# Engineering a nanobody against an MpsC domain protein

The target is the Na+-translocating membrane potential-generating system MpsC domain-containing protein.

Target sequence: MYANKTKEEQVQLENRINIYTMYSLIDRASKKMRGVTASIVEQDLTITIFFDSELTEEEKEEMECAHTEVISDLYQEFVGMYLNLSVVPNSTSIYDQKGNLGWFYLRKEY

Starting nanobody, numbered sequentially along the chain: QVQLVESGGGMVQPGGSLRLSCAASGFDFKKYAMHWVRRAPGKGPEWVSTIIRSSTRIYYADSVKGRFTISRDNAKNTLYLQMNSLKPEDTALYYCAKFWVSYYDSDPLKDYWGQGTQVTVSS

Computed backbone of the complex, before any changes:
Amino acid sequence: MYANKTKEEQVQLENRINIYTMYSLIDRASKKMRGVTASIVEQDLTITIFFDSELTEEEKEEMECAHTEVISDLYQEFVGMYLNLSVVPNSTSIYDQKGNLGWFYLRKEY
Amino acid sequence: QVQLVESGGGMVQPGGSLRLSCAASGFDFKKYAMHWVRRAPGKGPEWVSTIIRSSTRIYYADSVKGRFTISRDNAKNTLYLQMNSLKPEDTALYYCAKFWVSYYDSDPLKDYWGQGTQVTVSS
């Protein structure tokens, strides 16, 4: 369990989560993607991905594929592993929605 | 309330076959990727297979590739796992799981696992 790990082990797992998450998004991070963050709560991992507009059905399936790649790498560490796809228009800030593992990716906004 | 009820487990000899079913209710089954996960005695959970909602992409753990086949019937809200060429190391409690992709912030997080169905592969 995450809570039973030493601080060093927690940092190493947090780094693995970041790496595996962003690896799963190679060639899947469209121009719509505004940010990627994650949170650990108890035994659950939640990855949240923000988009500036609605996803097509194909784009949603690509996100399910990415999520499954993360599951395949991390299933022994967590009980629940969730992907939250949130549509937030560019006019609305996402900065206050940072997960407790921080931002893994933030698109440059002009 | 989300409910996932696994069935079809049992005792079988090495080389045998079993077909597991998972009856789902309390959520819109067709809108979610579904998973099989197993827990062997004294071990943590092991991911087995995933089928995405359209059934166009299917994933397997290396340990089961070529032997197990996941499928779903969205009309019956049922997930299946056909297990062939079973080995003693496949002995585990098998769960179906909703590890969900929420497409909007308001989707509730609910019970993620069924009660499991036991598969025992031994002589």

All structures and binding effects described here are computed predictions, not measurements.

## CDR3 and the target strand

Round 1 puts proline in place of Leu109, in the binder's CDR3 loop, and the binder is predicted to hold the target far more firmly. Either residue rests against target Tyr82, but binder Trp100 now gains packing against target Leu83 and Asn84, and binder Tyr103 a hydrogen bond to target Glu54. Proline restricts the backbone and may set the loop in a favorable shape. This variant becomes the parent, the design on which further changes are made.

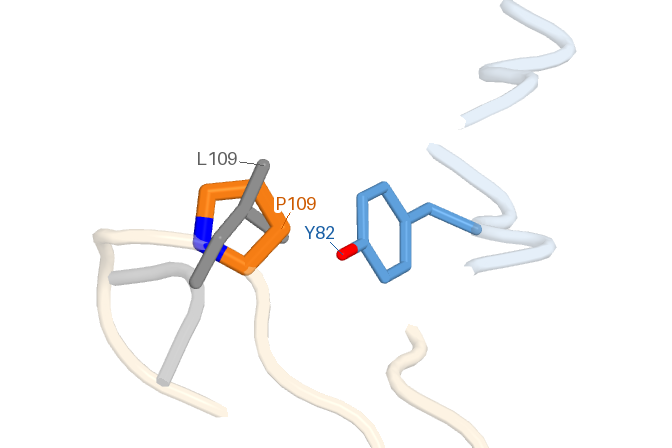
Proline in place of Leu109 beside target Tyr82, with the old side chain gray, the new one orange and the target blue. These views use one predicted model apiece and draw its polar contacts as dashes; only those that persist from model to model count as bonds in the text.

In round 2, the variant with leucine in place of Val101 and phenylalanine in place of Tyr103 falls far below the parent in predicted binding. The parent's Val101 lies against target Leu83, while its Tyr103 hydrogen-bonds to target Glu54 and the Leu55 backbone and touches Lys60 and Leu85. The variant cannot be placed reliably on the target, so contacts cannot show whether added bulk or the missing hydroxyl matters. The parent stays.

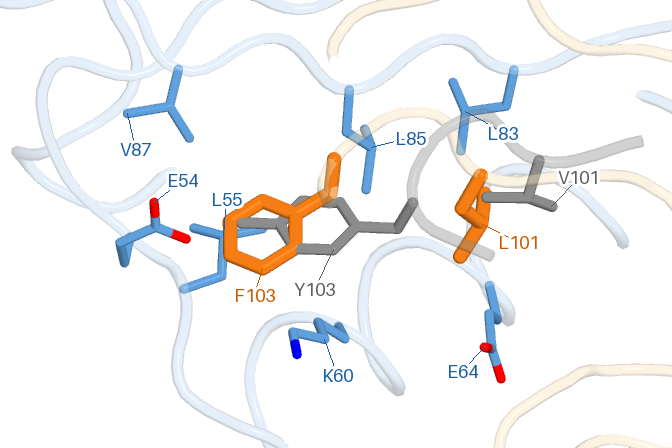
Leucine in place of Val101 and phenylalanine in place of Tyr103, with target Glu54, Leu55, Lys60, Leu83 and Leu85.

When round 3 introduces valine in place of Ser102, the modelled complex is far weaker. Serine hydrogen-bonds to Asn84 and the backbone of Leu83 and Leu85 on a target strand. Valine only grazes those leucines, and the binder shifts position. A branched side chain with no hydroxyl seems poorly suited to this close, polar pairing, and the change is dropped.

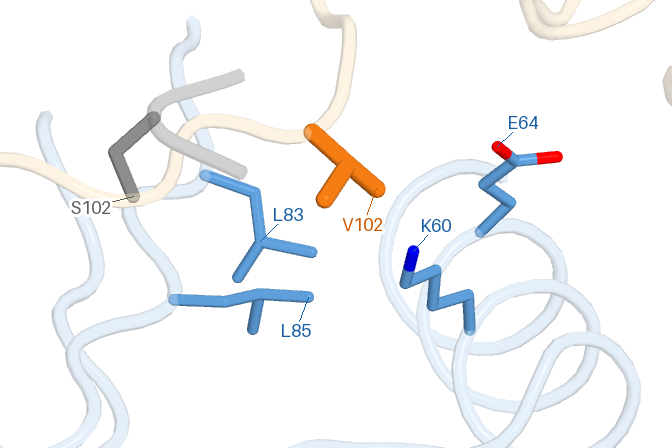
Valine in place of Ser102, with the old binder laid onto the new pose near target Lys60, Glu64, Leu83 and Leu85.

Round 4 combines histidine in place of Tyr32, asparagine in place of Ser102 and glycine in place of Tyr104, and the binder is predicted to hold the target more firmly. Asparagine preserves serine's bonding to the strand and now pairs backbone to backbone with target Leu85. His32, in CDR1, and Gly104 make only glancing contact, while binder Ala33, Trp47 and Val101 gain packing against target Glu64, Ile71 and Leu85, respectively. No single change can be credited, and all three enter the parent.

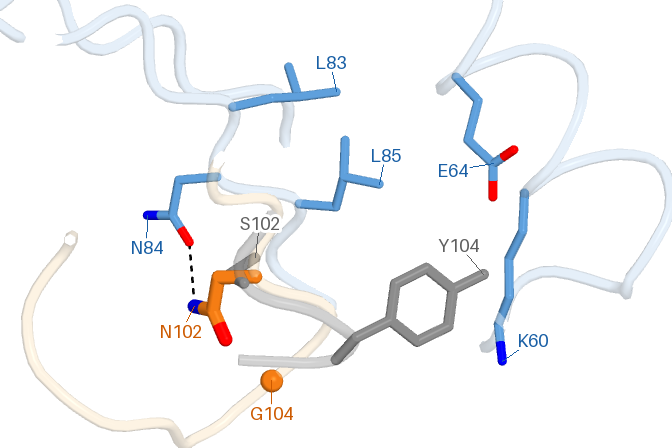
Asparagine in place of Ser102 and glycine in place of Tyr104, with target Lys60, Glu64, Leu83, Asn84 and Leu85.

In round 5, the variant with tyrosine in place of Trp100 parallels the parent in predicted binding. The smaller ring gives up packing against target Leu83 and Asn84, but the contact with Tyr82 and the backbone bond to Leu83 survive. These may be the essential jobs of this position. Tryptophan is retained.

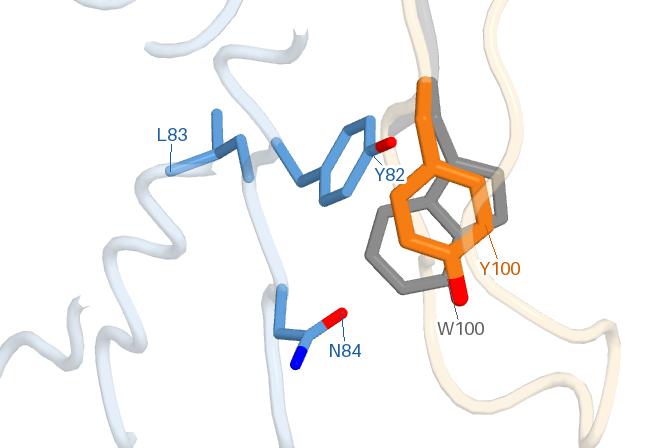
Tyrosine in place of Trp100, with target Tyr82, Leu83 and Asn84.

## CDR2 and CDR3 across the helix and strand

When round 6 introduces aspartate in place of Arg57 and methionine in place of Pro109, the computed complex is far weaker. In CDR2, aspartate removes a positive charge near target Arg28 and still touches Cys65, while methionine still meets target Tyr82. Binder Tyr59 loses its hydrogen bond to target Glu69. Losing proline's rigidity or adding negative charge beside an acidic helix could each be costly, and neither change is kept.

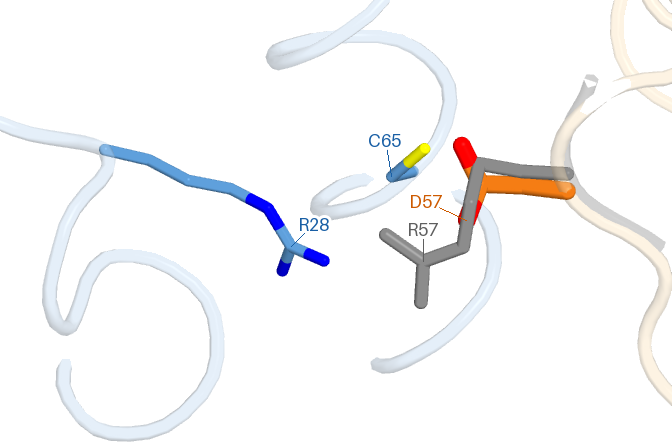
Aspartate in place of Arg57, with target Arg28 and Cys65.

With phenylalanine in place of Tyr59 and tyrosine in place of Asp111, the binder of round 7 is expected to hold the target far less firmly. Both changes preserve some packing but remove hydrogen bonding, from position 59 to target Glu69 and from position 111 to the target's Met81 backbone. Binder Trp100 and Pro109 also lose packing along the strand. The cost cannot be divided between the changes, and both are discarded.

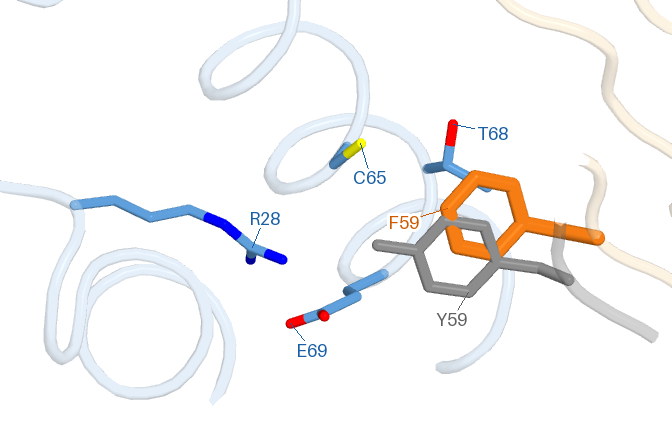
Phenylalanine in place of Tyr59, with target Arg28, Cys65, Thr68 and Glu69.

In round 8, the variant with asparagine in place of Ser54 and tyrosine in place of Asn102 greatly underperforms the parent in predicted binding. Position 54 loses its hydrogen bond to target Glu61. Tyr102 keeps the backbone pairing and packs more broadly, but no longer hydrogen-bonds to target Asn84. Extra packing apparently does not make up for the polar contacts, and the parent stands.

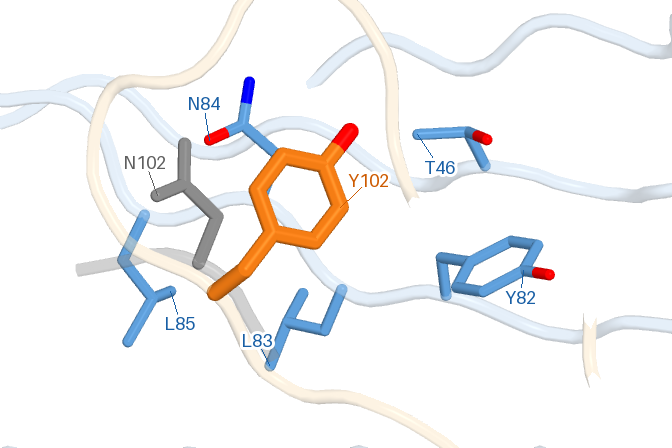
Tyrosine in place of Asn102, with target Tyr82, Leu83, Asn84 and Leu85.

When round 9 introduces methionine in place of Ile52, proline in place of Phe99 and tyrosine in place of Trp100, the modelled complex is far weaker. On the target helix, position 52 loses Glu61 and position 99 loses Ile71, while binder Ala33 and Arg53 give up contacts with Glu64. Since Tyr100 alone makes little difference, suspicion falls on the other two changes. None is adopted.

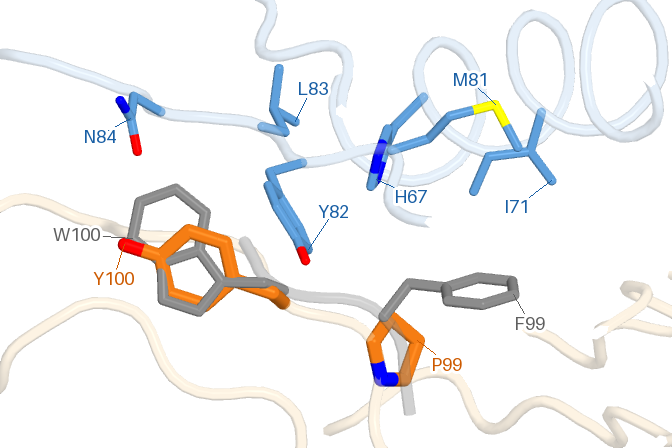
Tyrosine in place of Trp100 and proline in place of Phe99, with target His67, Ile71, Tyr82, Leu83 and Asn84.

With aspartate in place of Arg53 and alanine in place of Thr56, the binder of round 10 is predicted to hold the target less firmly. Arginine forms salt bridges with target Glu57 and Glu64, whereas aspartate brings a negative charge close to Glu61. Thr56 hardly reaches the target, so the charge reversal is the likelier cause. New salt bridges from binder Arg57 to target Glu58 and Glu61 may soften the loss. The parent is unchanged.

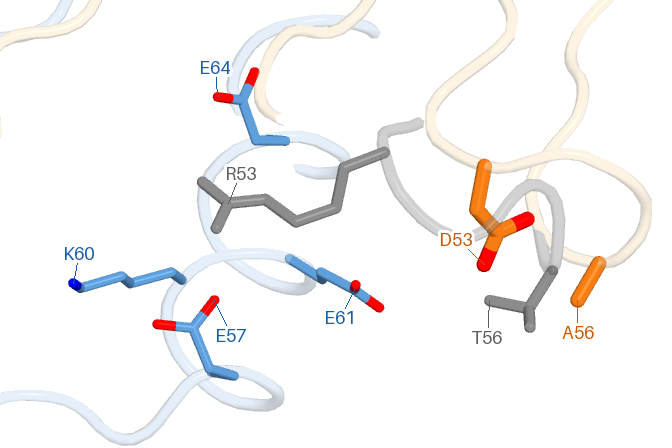
Aspartate in place of Arg53 and alanine in place of Thr56, with target Glu57, Lys60, Glu61 and Glu64.

In round 11, the variant with methionine in place of Ile52 and proline in place of Asn102 trails far behind the parent in computed binding. Methionine loses contact with target Cys65. Proline still touches target Asn84 but loses the hydrogen bonds to it and to Leu83 and Leu85. Lacking a backbone amide hydrogen, proline is a poor strand partner, which plausibly contributes here. Both changes are set aside.

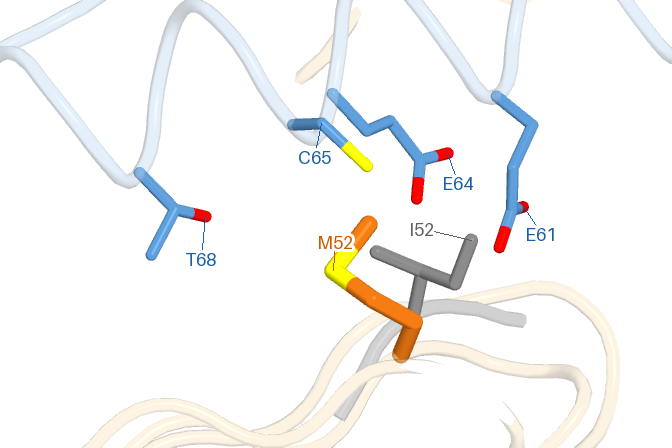
Methionine in place of Ile52, with target Glu61, Glu64, Cys65 and Thr68.

When round 12 restores leucine in place of Pro109, the predicted complex is far weaker. Packing against target Tyr82 persists, and only the bond from binder Tyr59 to target Glu69 disappears. The local contacts do not explain so large an effect, but the agreement with round 1 supports a role in loop shape. Proline stays.

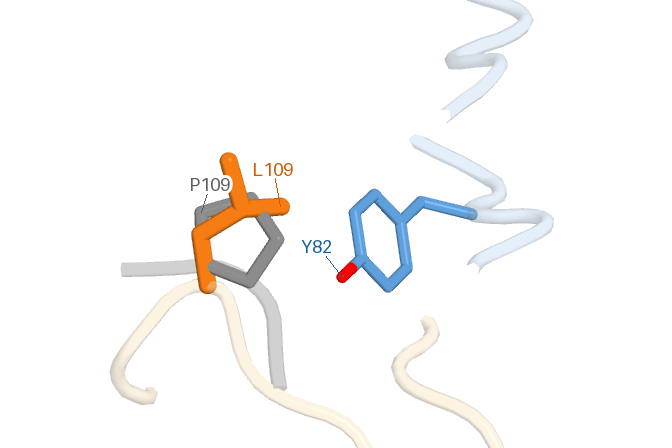
Leucine in place of Pro109, beside target Tyr82.

## The interface rim and the CDR3 aromatics

With lysine in place of Ile58 and glycine in place of Asp105, the binder of round 13 is predicted to hold the target more firmly. Neither position has a lasting target contact before or after, so contacts do not explain the gain. Both changes make the binder more positive, which may suit this acidic target. The bond from binder Tyr59 to target Glu69 is lost here too, suggesting that it is dispensable. Both changes join the parent.

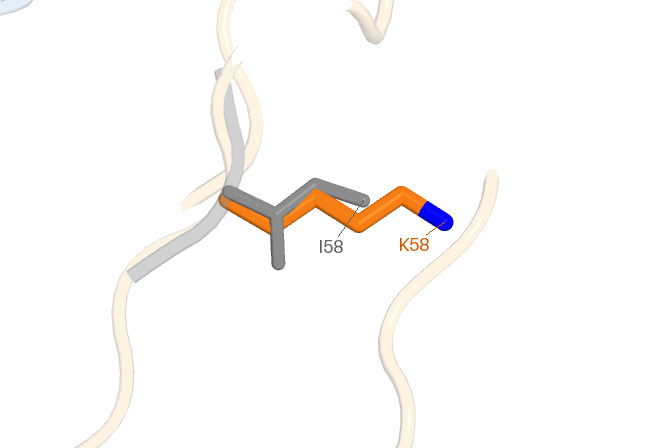
Lysine in place of Ile58, with no target residue near enough to be drawn.

In round 14, the variant with proline in place of Phe99 underperforms the parent in predicted binding. Phenylalanine lies against target Ile71, whereas proline merely brushes His67, and binder Tyr103 loses its bond to target Glu64. This isolated change suggests that the position needs a hydrophobic side chain long enough to reach the helix. Phenylalanine remains.

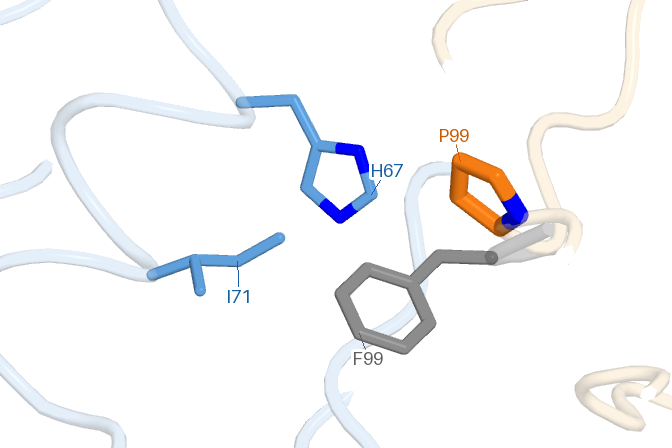
Proline in place of Phe99, with target His67 and Ile71.

When round 15 introduces threonine in place of Lys58 and tyrosine in place of Trp100, the modelled complex is about as tight as before. Position 58 stays clear of the target, and tyrosine keeps the packing against target Tyr82 and the backbone bond to Leu83. The lysine's charge therefore seems unnecessary for the gain in round 13. The parent is kept.

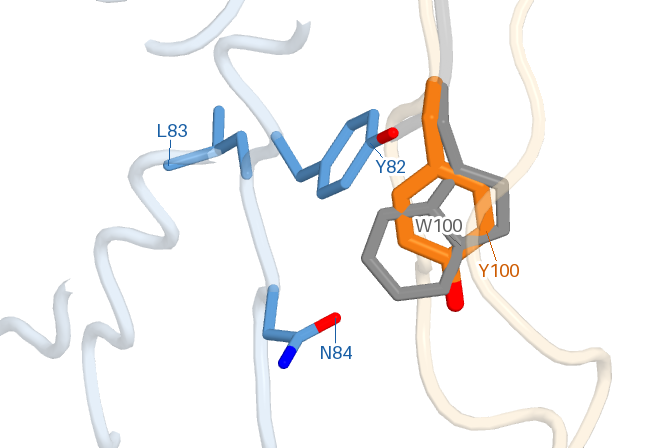
Tyrosine in place of Trp100, beside target Tyr82, Leu83 and Asn84.

With only tyrosine in place of Trp100, the binder of round 16 is expected to hold the target about as firmly as the parent. As in round 5, packing against target Leu83 and Asn84 goes, as does the bond from binder Asn102 to target Asn84, at no evident cost. It is thus unlikely that opposing effects cancel in round 15. Tryptophan again stays.

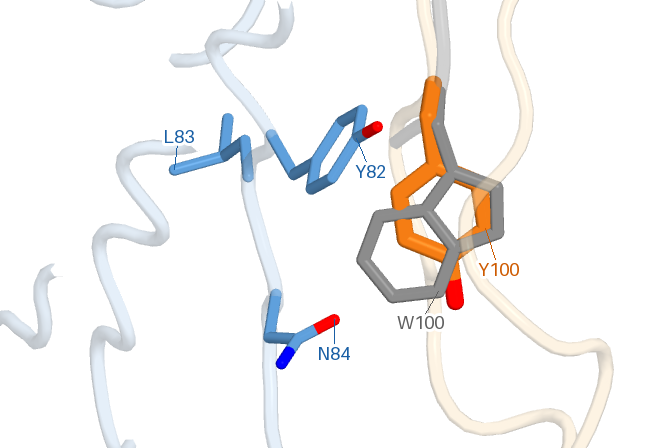
Target Tyr82, Leu83 and Asn84 around tyrosine in place of binder Trp100.

In round 17, the variant with aspartate in place of Lys31, proline in place of Phe99 and phenylalanine in place of Tyr103 falls far short of the parent in predicted binding. Aspartate places a negative charge near target Glu57, and proline abandons target Ile71. Phenylalanine still meets target Lys60 and Leu85 but cannot hydrogen-bond to Glu64. The loss exceeds that from Pro99 alone, suggesting that at least one other change adds to it. None is carried forward.

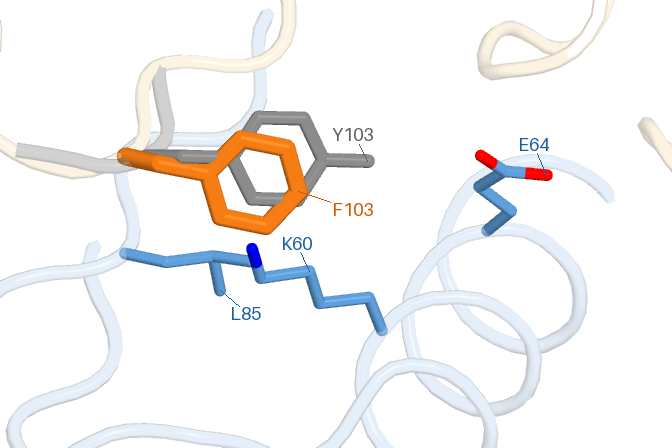
Phenylalanine in place of Tyr103, with target Lys60, Glu64 and Leu85.

## The whole interface

The best design is the parent from round 13, which carries His32, Lys58, Asn102, Gly104, Gly105 and Pro109 and is predicted to bind far better than the starting nanobody.

Final sequence: QVQLVESGGGMVQPGGSLRLSCAASGFDFKKHAMHWVRRAPGKGPEWVSTIIRSSTRKYYADSVKGRFTISRDNAKNTLYLQMNSLKPEDTALYYCAKFWVNYGGSDPPKDYWGQGTQVTVSS

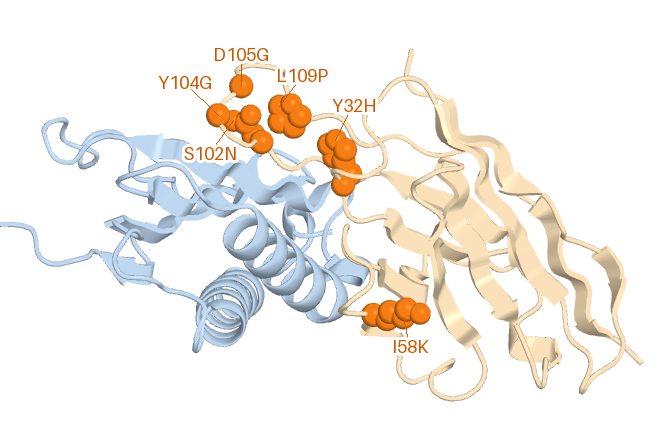
The final complex, with the target pale blue, the binder pale orange and side chains that differ from the start as orange spheres.

The predictions favor a CDR3 that pairs its backbone with target Leu83 and Leu85. Proline at binder position 109 has the clearest support. Position 100 accepts either tryptophan or tyrosine against target Tyr82, and position 102 appears to prefer a small polar residue, serine or asparagine. Binder Phe99 covers target Ile71, and binder Val101 and Tyr103 seem worth keeping, although they are changed only in combinations.

Along the acidic helix, the predictions favor binder Arg53 for salt bridges, Ser54 for hydrogen bonding, and Ile52 and Tyr59 for packing, again on the evidence of combined changes. The binder's framework Trp47 covers target Ile71, Ser72 and Tyr75 but is untested.

The predictions disfavor valine at binder position 102, proline at 99 and leucine at 109. Less directly, they argue against proline or tyrosine at 102, methionine at 52, and new negative charges facing the target's glutamates.